# Side-chain replacements in an antibody Fv against a Nif11 domain-containing protein

The target was a Nif11 domain-containing protein from Cyanophyceae.

Target sequence: MAKQNAAQLLKAVKENQALKQRLKATENPEAFIKIAKESGYDFTQEELETEINKLSEEDLAAIINPGWGPRKHIHPR

Starting Fv: VH: QVQLQESGAGLVKPSETLSLTCGVAGSSSKMYPRSWIRQPPGKGLEWIGEIRNRHYTFYNPSLKSRVTISVDTSKSQFSLKLSSVTAADTAVYYCARAGTDEGLINYFAYWGQGTLVTVSS VL: DIQMTQSPSILSASVGDRVTITCRASQSISNLLAWYQQKPGKAPTLVIYDASNLLSGVPSRFSGTESGTEFTLTISSLQPDDFATYYCQQAYDLPATFGQGTKLEIK

A model of the two together, with the target as the first chain:
């Protein structure tokens, strides 16, 4: 059982550009958690929120771009 | 649960800057859309703008030259500044946040109680 | 900007009536529409999201439907607590925009 937690995901994103781009493309927390789970990281939304709250605003913007919500005129890149 | 509360001066002189802060208690709001919405007395709702993080803010085109929405360095607060106000900016100002469940990310699931700001000499 | 045209502006009804409120979008918005209820002196509260999904805790007499760009809020048997102003809001694109509101008042 090699499941990793939310803190480990957020560290791994800094070194894994392909995973980072997939996560940045998500429009809601459910999609984010689903992609994380497919990549070997298993956590709840509450656990994710706990770890994201530890990030600087600059680090957060680097991971979730432009953030969750409607994106018709905005792309994550 | 999530609780929002507006604070700031209730009276602002014409041409000055309206400044409000929304305090957020409960689960983290840092990664969810946080918005300002206003309602002139007896009238409808107008979306002012929202912040998704300190680098991504979105404003109503009707107000964008006069509006700044920001977070402070703490994750529990976000603010509104509206410059060069006139009597037309008299309204109840609400802060609001998106919901956490699937589908609710697009809507205003949590609202503050609202605060009346009057623009008067 | 996507315009939301709400009708009627004022609706007078009695307890027990079935009432409908209509909102029309100026373009397709998929099902990305919410209904809010607002009582005097209070903030709006979310009632329906994604056109037809009832928020937890909202009475089952409330329902929402869509047809093309037209969206309808229905209250099947009006109760005293339901007299309020109702707003639709599209969530398809920014800026978020609201209908002008429908004041539902006692006849």
């Amino acid at each position: 059982m090699a499941k990793q937690n939310a803190a480990q995901l957020l560290k791994a994103v800094k070194e894994n550009q392909a995973l980072k781009q997939r996560l940045k493309a998500t429009e809601n927390p459910e999609a984010f958690i689903k992609i994380a789970k497919e990549s070997g990281y298993d956590f709840t939304q509450e656990e994710l929120e706990t770890e994201i709250n530890k990030l600087s605003e600059e680090d957060l913007a680097a991971i979730i771009n432009p953030g969750w919500g409607p994106r018709k005129h905005i792309h994550p890149r | 649960q999530v609780q929002l509360q507006e604070s700031g001066a209730g009276l602002v002189k014409p041409s000055e800057t309206l400044s409000l802060t929304c305090g957020v208690a409960g689960s983290s709001s840092k990664m969810y859309p946080r918005s300002w919405i206003r309602q002139p007395p007896g009238k409808g709702l107008e979306w002012i703008g929202e912040i998704r993080n300190r680098h991504y803010t979105f404003y109503n085109p009707s107000l964008k030259s006069r509006v700044t929405i920001s977070v402070d360095t703490s994750k529990s607060q976000f603010s509104l500044k509206l410059s060069s106000v006139t009597a037309a900016d008299t309204a109840v100002y609400y802060c609001a946040r998106a919901g956490t469940d699937e589908g609710l990310i697009n809507y205003f699931a949590y609202w503050g109680q609202g605060t009346l700001v009057t623009v008067s000499s | 900007d996507i315009q939301m045209t709400q009708s009627p502006s004022i609706l007078s009804a009695s307890v027990g009536d079935r009432v409908t409120i209509t909102c029309r979008a100026s373009q397709s918005i998929s099902n990305l529409l919410a209904w809010y209820q607002q009582k005097p002196g209070k903030a709006p509260t979310l009632v329906i999201y994604d056109a037809s999904n009832l928020l937890s805790g909202v009475p089952s007499r409330f329902s929402g439907t869509e047809s093309g760009t037209e969206f309808t809020l229905t209250i099947s048997s009006l109760q005293p607590d339901d007299f309020a102003t109702y707003y639709c809001q599209q969530a398809y694109d920014l800026p978020a925009t609201f209908g002008q509101g429908t004041k539902l008042e006692i006849k």

All structures and changes in binding described here were predicted by a computational model rather than measured.

## CDR-H1 and CDR-H2 around the target's Trp68

The first mutant carried H:P33V in CDR-H1, and the modelled interface deteriorated. (H: and L: mark the binder's heavy and light chains, each numbered sequentially; target residues have no prefix.) H:Pro33 had rested against Trp68, in a loop of the target. The valine mutant could not be placed reliably, so its contacts offered no explanation, and the starting design remained the baseline.

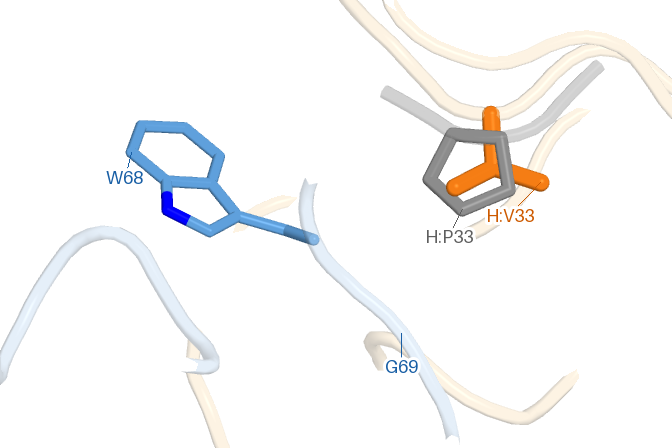
H:P33V laid onto the starting pose near Trp68 and Gly69, with the old side chain gray, the new one orange and target residues blue. These views use one predicted model apiece and draw its polar contacts as dashes; the discussion ignores those that don't recur across predictions.

With H:N53L in CDR-H2, the modelled interface improved. The asparagine had touched Ala61, whereas leucine lay against Ile64, Gly67 and Trp68, a largely nonpolar patch that probably suited it better. The pose also shifted: H:Met31 reached Pro29 and H:Arg54 took over a hydrogen bond to the Leu55 backbone from H:Lys30, while H:Ser28 lost its bond to the target's Asn53. This mutant became the baseline.

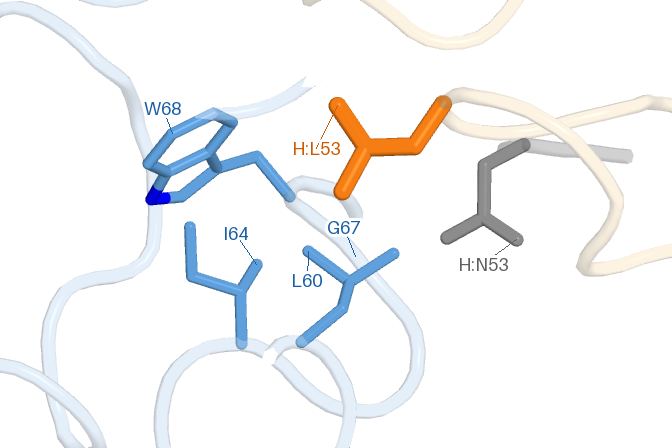
H:N53L beside Leu60, Ile64, Gly67 and Trp68, with the old binder laid onto the new pose.

One position earlier, H:R52Y made the modelled interface deteriorate sharply. H:Arg52 had run along Gly67, Trp68, Gly69 and Pro70, hydrogen-bonding to the Pro70 backbone. No trustworthy pose emerged for tyrosine, so it was only an inference that a rigid ring could not follow the loop as arginine had.

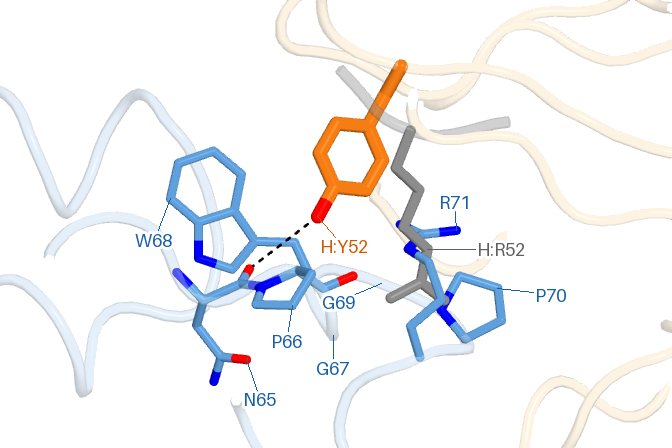
H:R52Y with the target loop from Asn65 to Arg71.

The modelled interface also deteriorated with H:R52Q. Glutamine stayed against Gly67 and Trp68 and bonded to the Trp68 backbone, but gave up Gly69 and Pro70, and H:Pro33 came away from Trp68. It was apparently polar enough to engage the backbone but too short to span the loop.

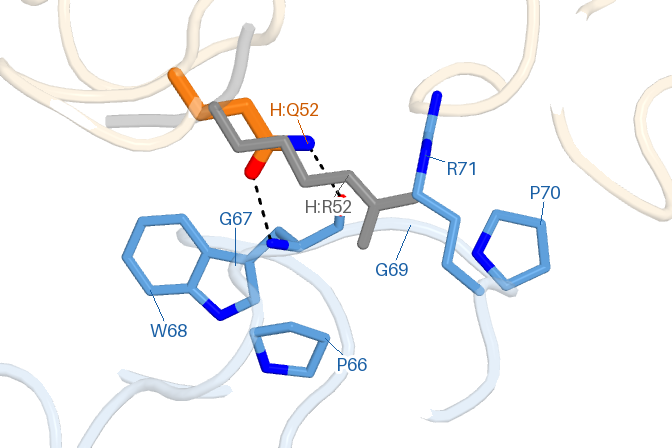
H:R52Q with target residues Pro66 to Arg71.

Exchanging leucine for its isomer, H:L53I, caused the modelled interface to deteriorate. Isoleucine kept the leucine's partners and added Ile52 and Leu60. However, H:Arg52 lost its hydrogen bond to the Pro70 backbone, and H:Tyr56 its bond to the Ile64 backbone. Branching close to the main chain may have displaced these neighbours, costing more than the extra packing returned.

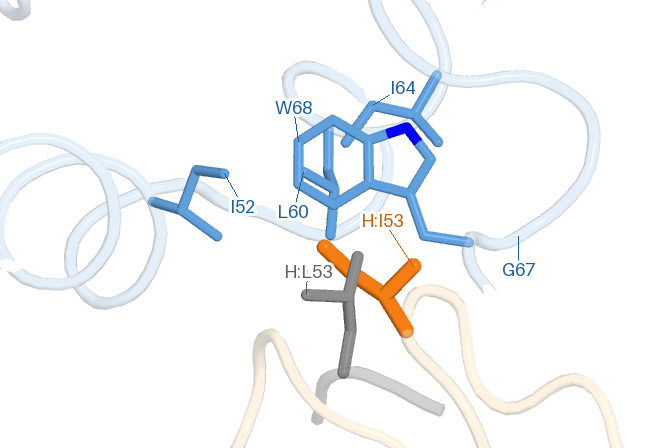
H:L53I among Ile52, Leu60, Ile64, Gly67 and Trp68.

H:L53F left the modelled interface essentially unchanged. The ring also extended the leucine's contacts to Ile52 and Leu60, while CDR-H1 rearranged: H:Ser29 gained a hydrogen bond to Glu49, but H:Tyr32 left Pro29 and H:Pro33 left Trp68. The patch seemed to accept a larger hydrophobic group without net benefit, and leucine stayed in the baseline.

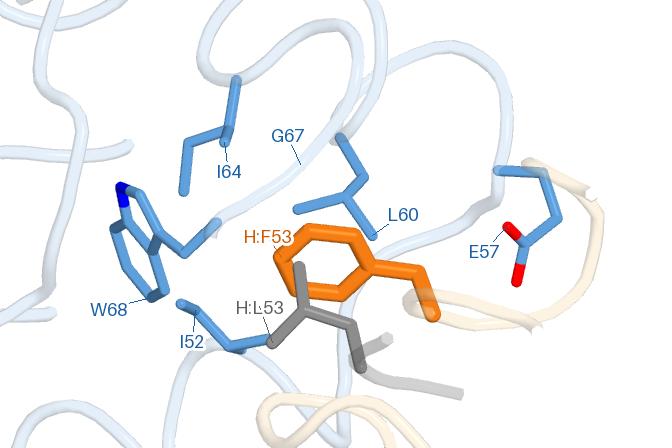
H:L53F with Ile52, Glu57, Leu60, Ile64, Gly67 and Trp68.

In the H:R52H mutant, the modelled interface deteriorated severely. The prediction gave no dependable placement to compare with the arginine's path from Gly67 to Pro70. Histidine, being shorter, stiffer and mostly uncharged, was presumably a poor substitute along that stretch of backbone.

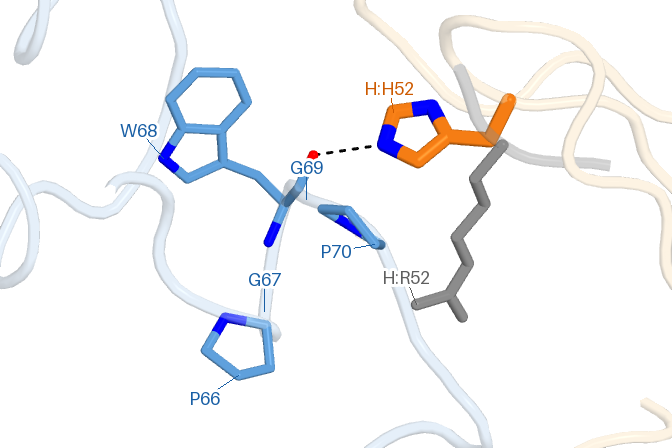
H:R52H with target residues Pro66 to Pro70.

## CDR-H3 at Glu30, and the contacts from Ile64 to Pro70

The replacement H:D101G in CDR-H3 improved the modelled interface. The aspartate had sat close to Glu30, putting like charges together. Glycine removed that charge and used its own backbone to hydrogen-bond to Glu30, so relief of repulsion and a closer approach could both have contributed. Elsewhere, H:Ile105 gained Gly69 and H:Ser28 bonded to the Gln45 backbone. The baseline now carried H:N53L+H:D101G.

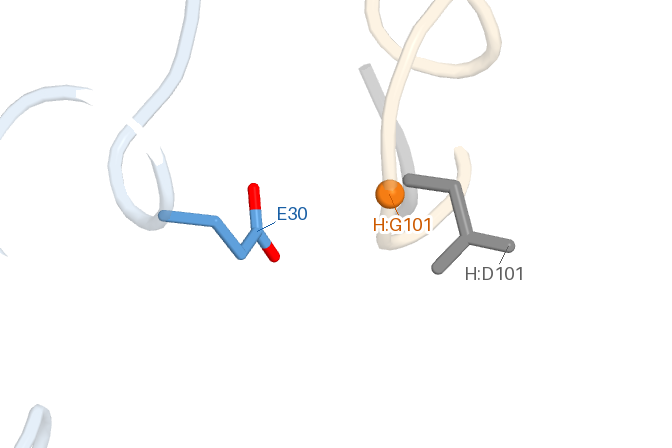
H:D101G next to Glu30.

Back in CDR-H2, the modelled interface deteriorated with H:Y56V. Tyrosine had covered Ile64, Asn65, Pro66 and Gly67 and hydrogen-bonded to the Ile64 backbone; valine reached only Pro66. A new salt bridge between H:Arg54 and Glu57 evidently did not make up for the missing ring and hydroxyl.

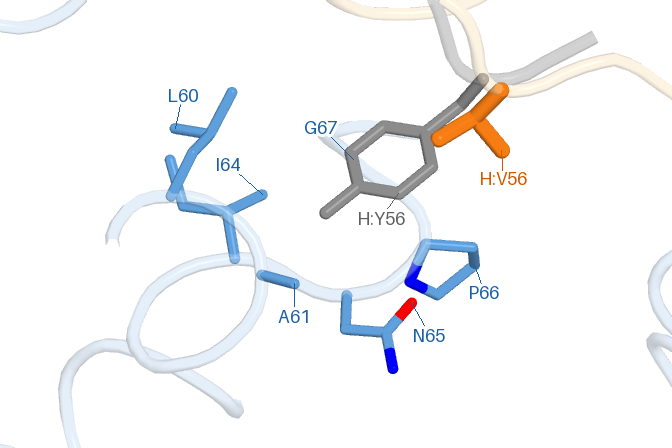
H:Y56V with Leu60, Ala61 and Ile64 to Gly67.

In CDR-L3, L:A91V made no appreciable difference to the modelled interface. Alanine and valine alike only grazed Pro70, and H:Tyr56 lost its contact with Gly67 at no evident cost. The position seemed too peripheral for a modest increase in size to matter, and alanine was retained.

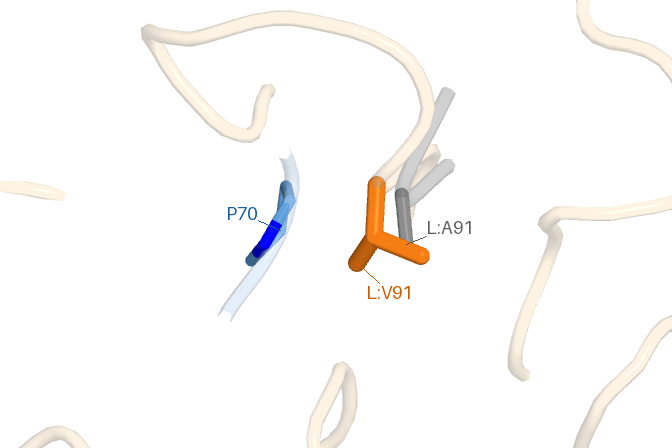
L:A91V near Pro70.

H:R52I led to a deterioration of the modelled interface. Of the arginine's partners, isoleucine kept only Gly67, and its side chain could offer no hydrogen bond to Pro70. H:Pro33 also lost Trp68, and H:Leu53 lost Ile64. Together with the earlier replacements here, this suggested that the site needed both reach and a hydrogen-bond donor at the tip.

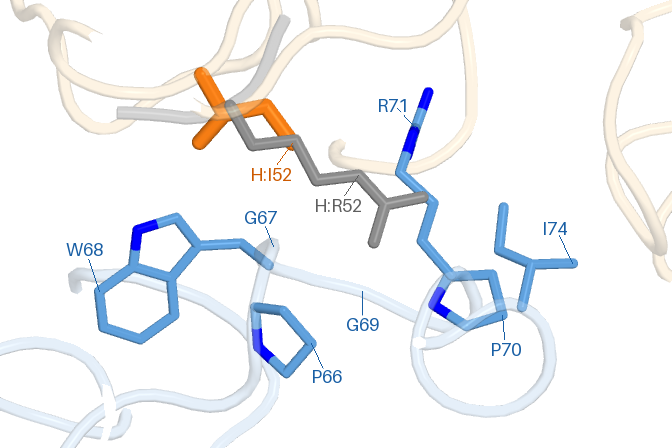
H:R52I with Pro66 to Arg71 and Ile74.

When H:Y56L was introduced, the modelled interface deteriorated. Leucine, like valine, touched only Pro66 and lacked the bond to the Ile64 backbone, and the same salt bridge from H:Arg54 to Glu57 appeared. A longer aliphatic side chain thus seemed unable to reproduce the tyrosine's flat surface and polar end.

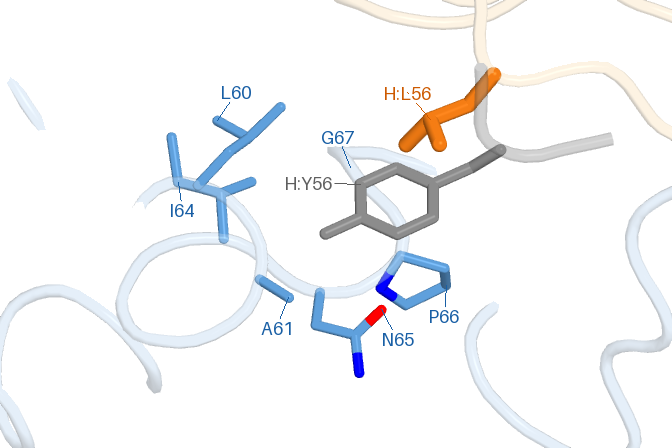
H:Y56L with Leu60, Ala61 and Ile64 to Gly67.

## CDR-H1 and CDR-H3 between Trp68 and the target's helices

The modelled interface deteriorated in the H:P33R mutant. Arginine traded the proline's contact with Trp68 for Gly69 and Pro70, while H:Ile105 lost Gly69 and L:Tyr92 lost Lys72. The long side chain may have crowded a stretch already served by H:Arg52, whereas compact proline had fitted against the tryptophan.

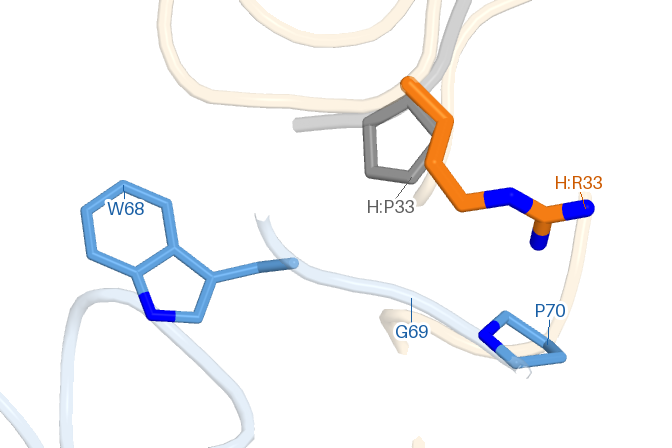
H:P33R beside Trp68, Gly69 and Pro70.

With H:G101L, the modelled interface deteriorated greatly. The glycine's backbone hydrogen bond to Glu30 disappeared, leucine made only glancing contact with that residue, and H:Tyr32 no longer packed against it. Since leucine is uncharged, glycine's advantage probably went beyond removing repulsion and included its small size or backbone freedom.

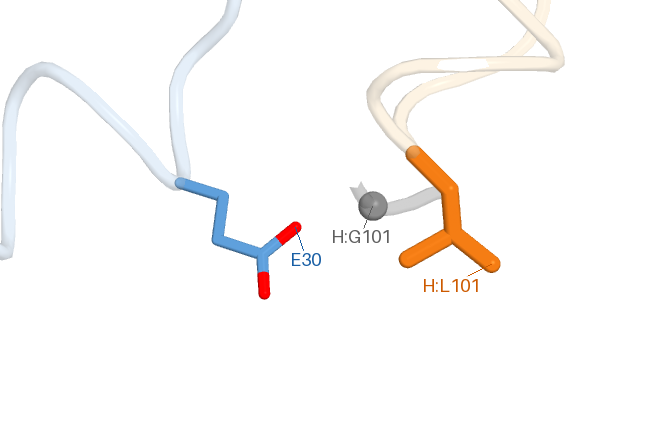
H:G101L next to Glu30.

H:M31L in CDR-H1 brought an improvement in the modelled interface. Methionine had nestled among Pro29, Leu48, Glu49, Ile52 and Trp68; leucine exchanged Ile52 for Gln45 and kept the rest. The H:Lys30 backbone gained a hydrogen bond to Glu49, although H:Ile105 lost Gly69. The less flexible leucine may have seated the loop better against the helix, and it joined the baseline.

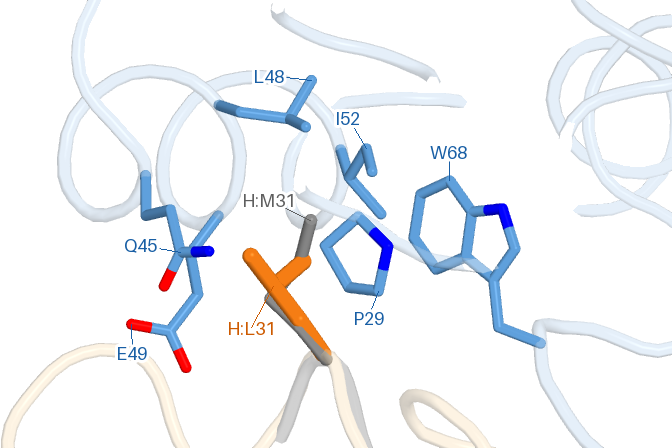
H:M31L among Pro29, Gln45, Leu48, Glu49, Ile52 and Trp68.

## The interface as a whole

The best design carried H:M31L+H:N53L+H:D101G. Its modelled interface was greatly improved over the start and was predicted with confidence.

Final Fv: VH: QVQLQESGAGLVKPSETLSLTCGVAGSSSKLYPRSWIRQPPGKGLEWIGEIRLRHYTFYNPSLKSRVTISVDTSKSQFSLKLSSVTAADTAVYYCARAGTGEGLINYFAYWGQGTLVTVSS VL: DIQMTQSPSILSASVGDRVTITCRASQSISNLLAWYQQKPGKAPTLVIYDASNLLSGVPSRFSGTESGTEFTLTISSLQPDDFATYYCQQAYDLPATFGQGTKLEIK

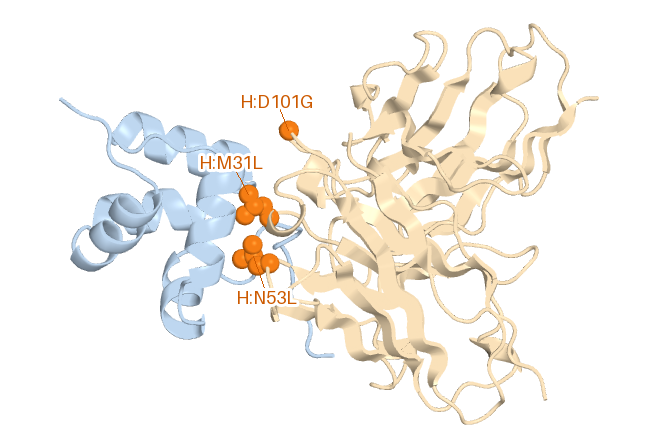
The whole final complex, with the target pale blue, the binder pale orange and the side chains that differ from the start as orange spheres.

The predictions favored a binder whose heavy chain gripped the target loop from Ile64 to Pro70, with the light chain confined to Lys72, His73 and Ile74. Around Trp68 they preferred nonpolar side chains: H:Leu31, H:Pro33 and H:Leu53, with phenylalanine about as good at the last of these. Along the loop's backbone they preferred long side chains that could both pack and donate a hydrogen bond, namely H:Arg52 and H:Tyr56. Near Glu30 they favored H:Gly101, although in the final model that glutamate was held by H:Tyr32 and H:Thr100 rather than by the glycine itself.

By the same predictions, the things to avoid were an acidic or bulky residue in place of H:Gly101, aliphatic substitutes for H:Tyr56, isoleucine for H:Leu53, and valine or arginine for H:Pro33. Every tested replacement of H:Arg52 was disfavored, the aromatic ones most of all. Added packing did not appear to pay when it came at the expense of hydrogen bonds to the backbone of the Ile64 to Pro70 loop.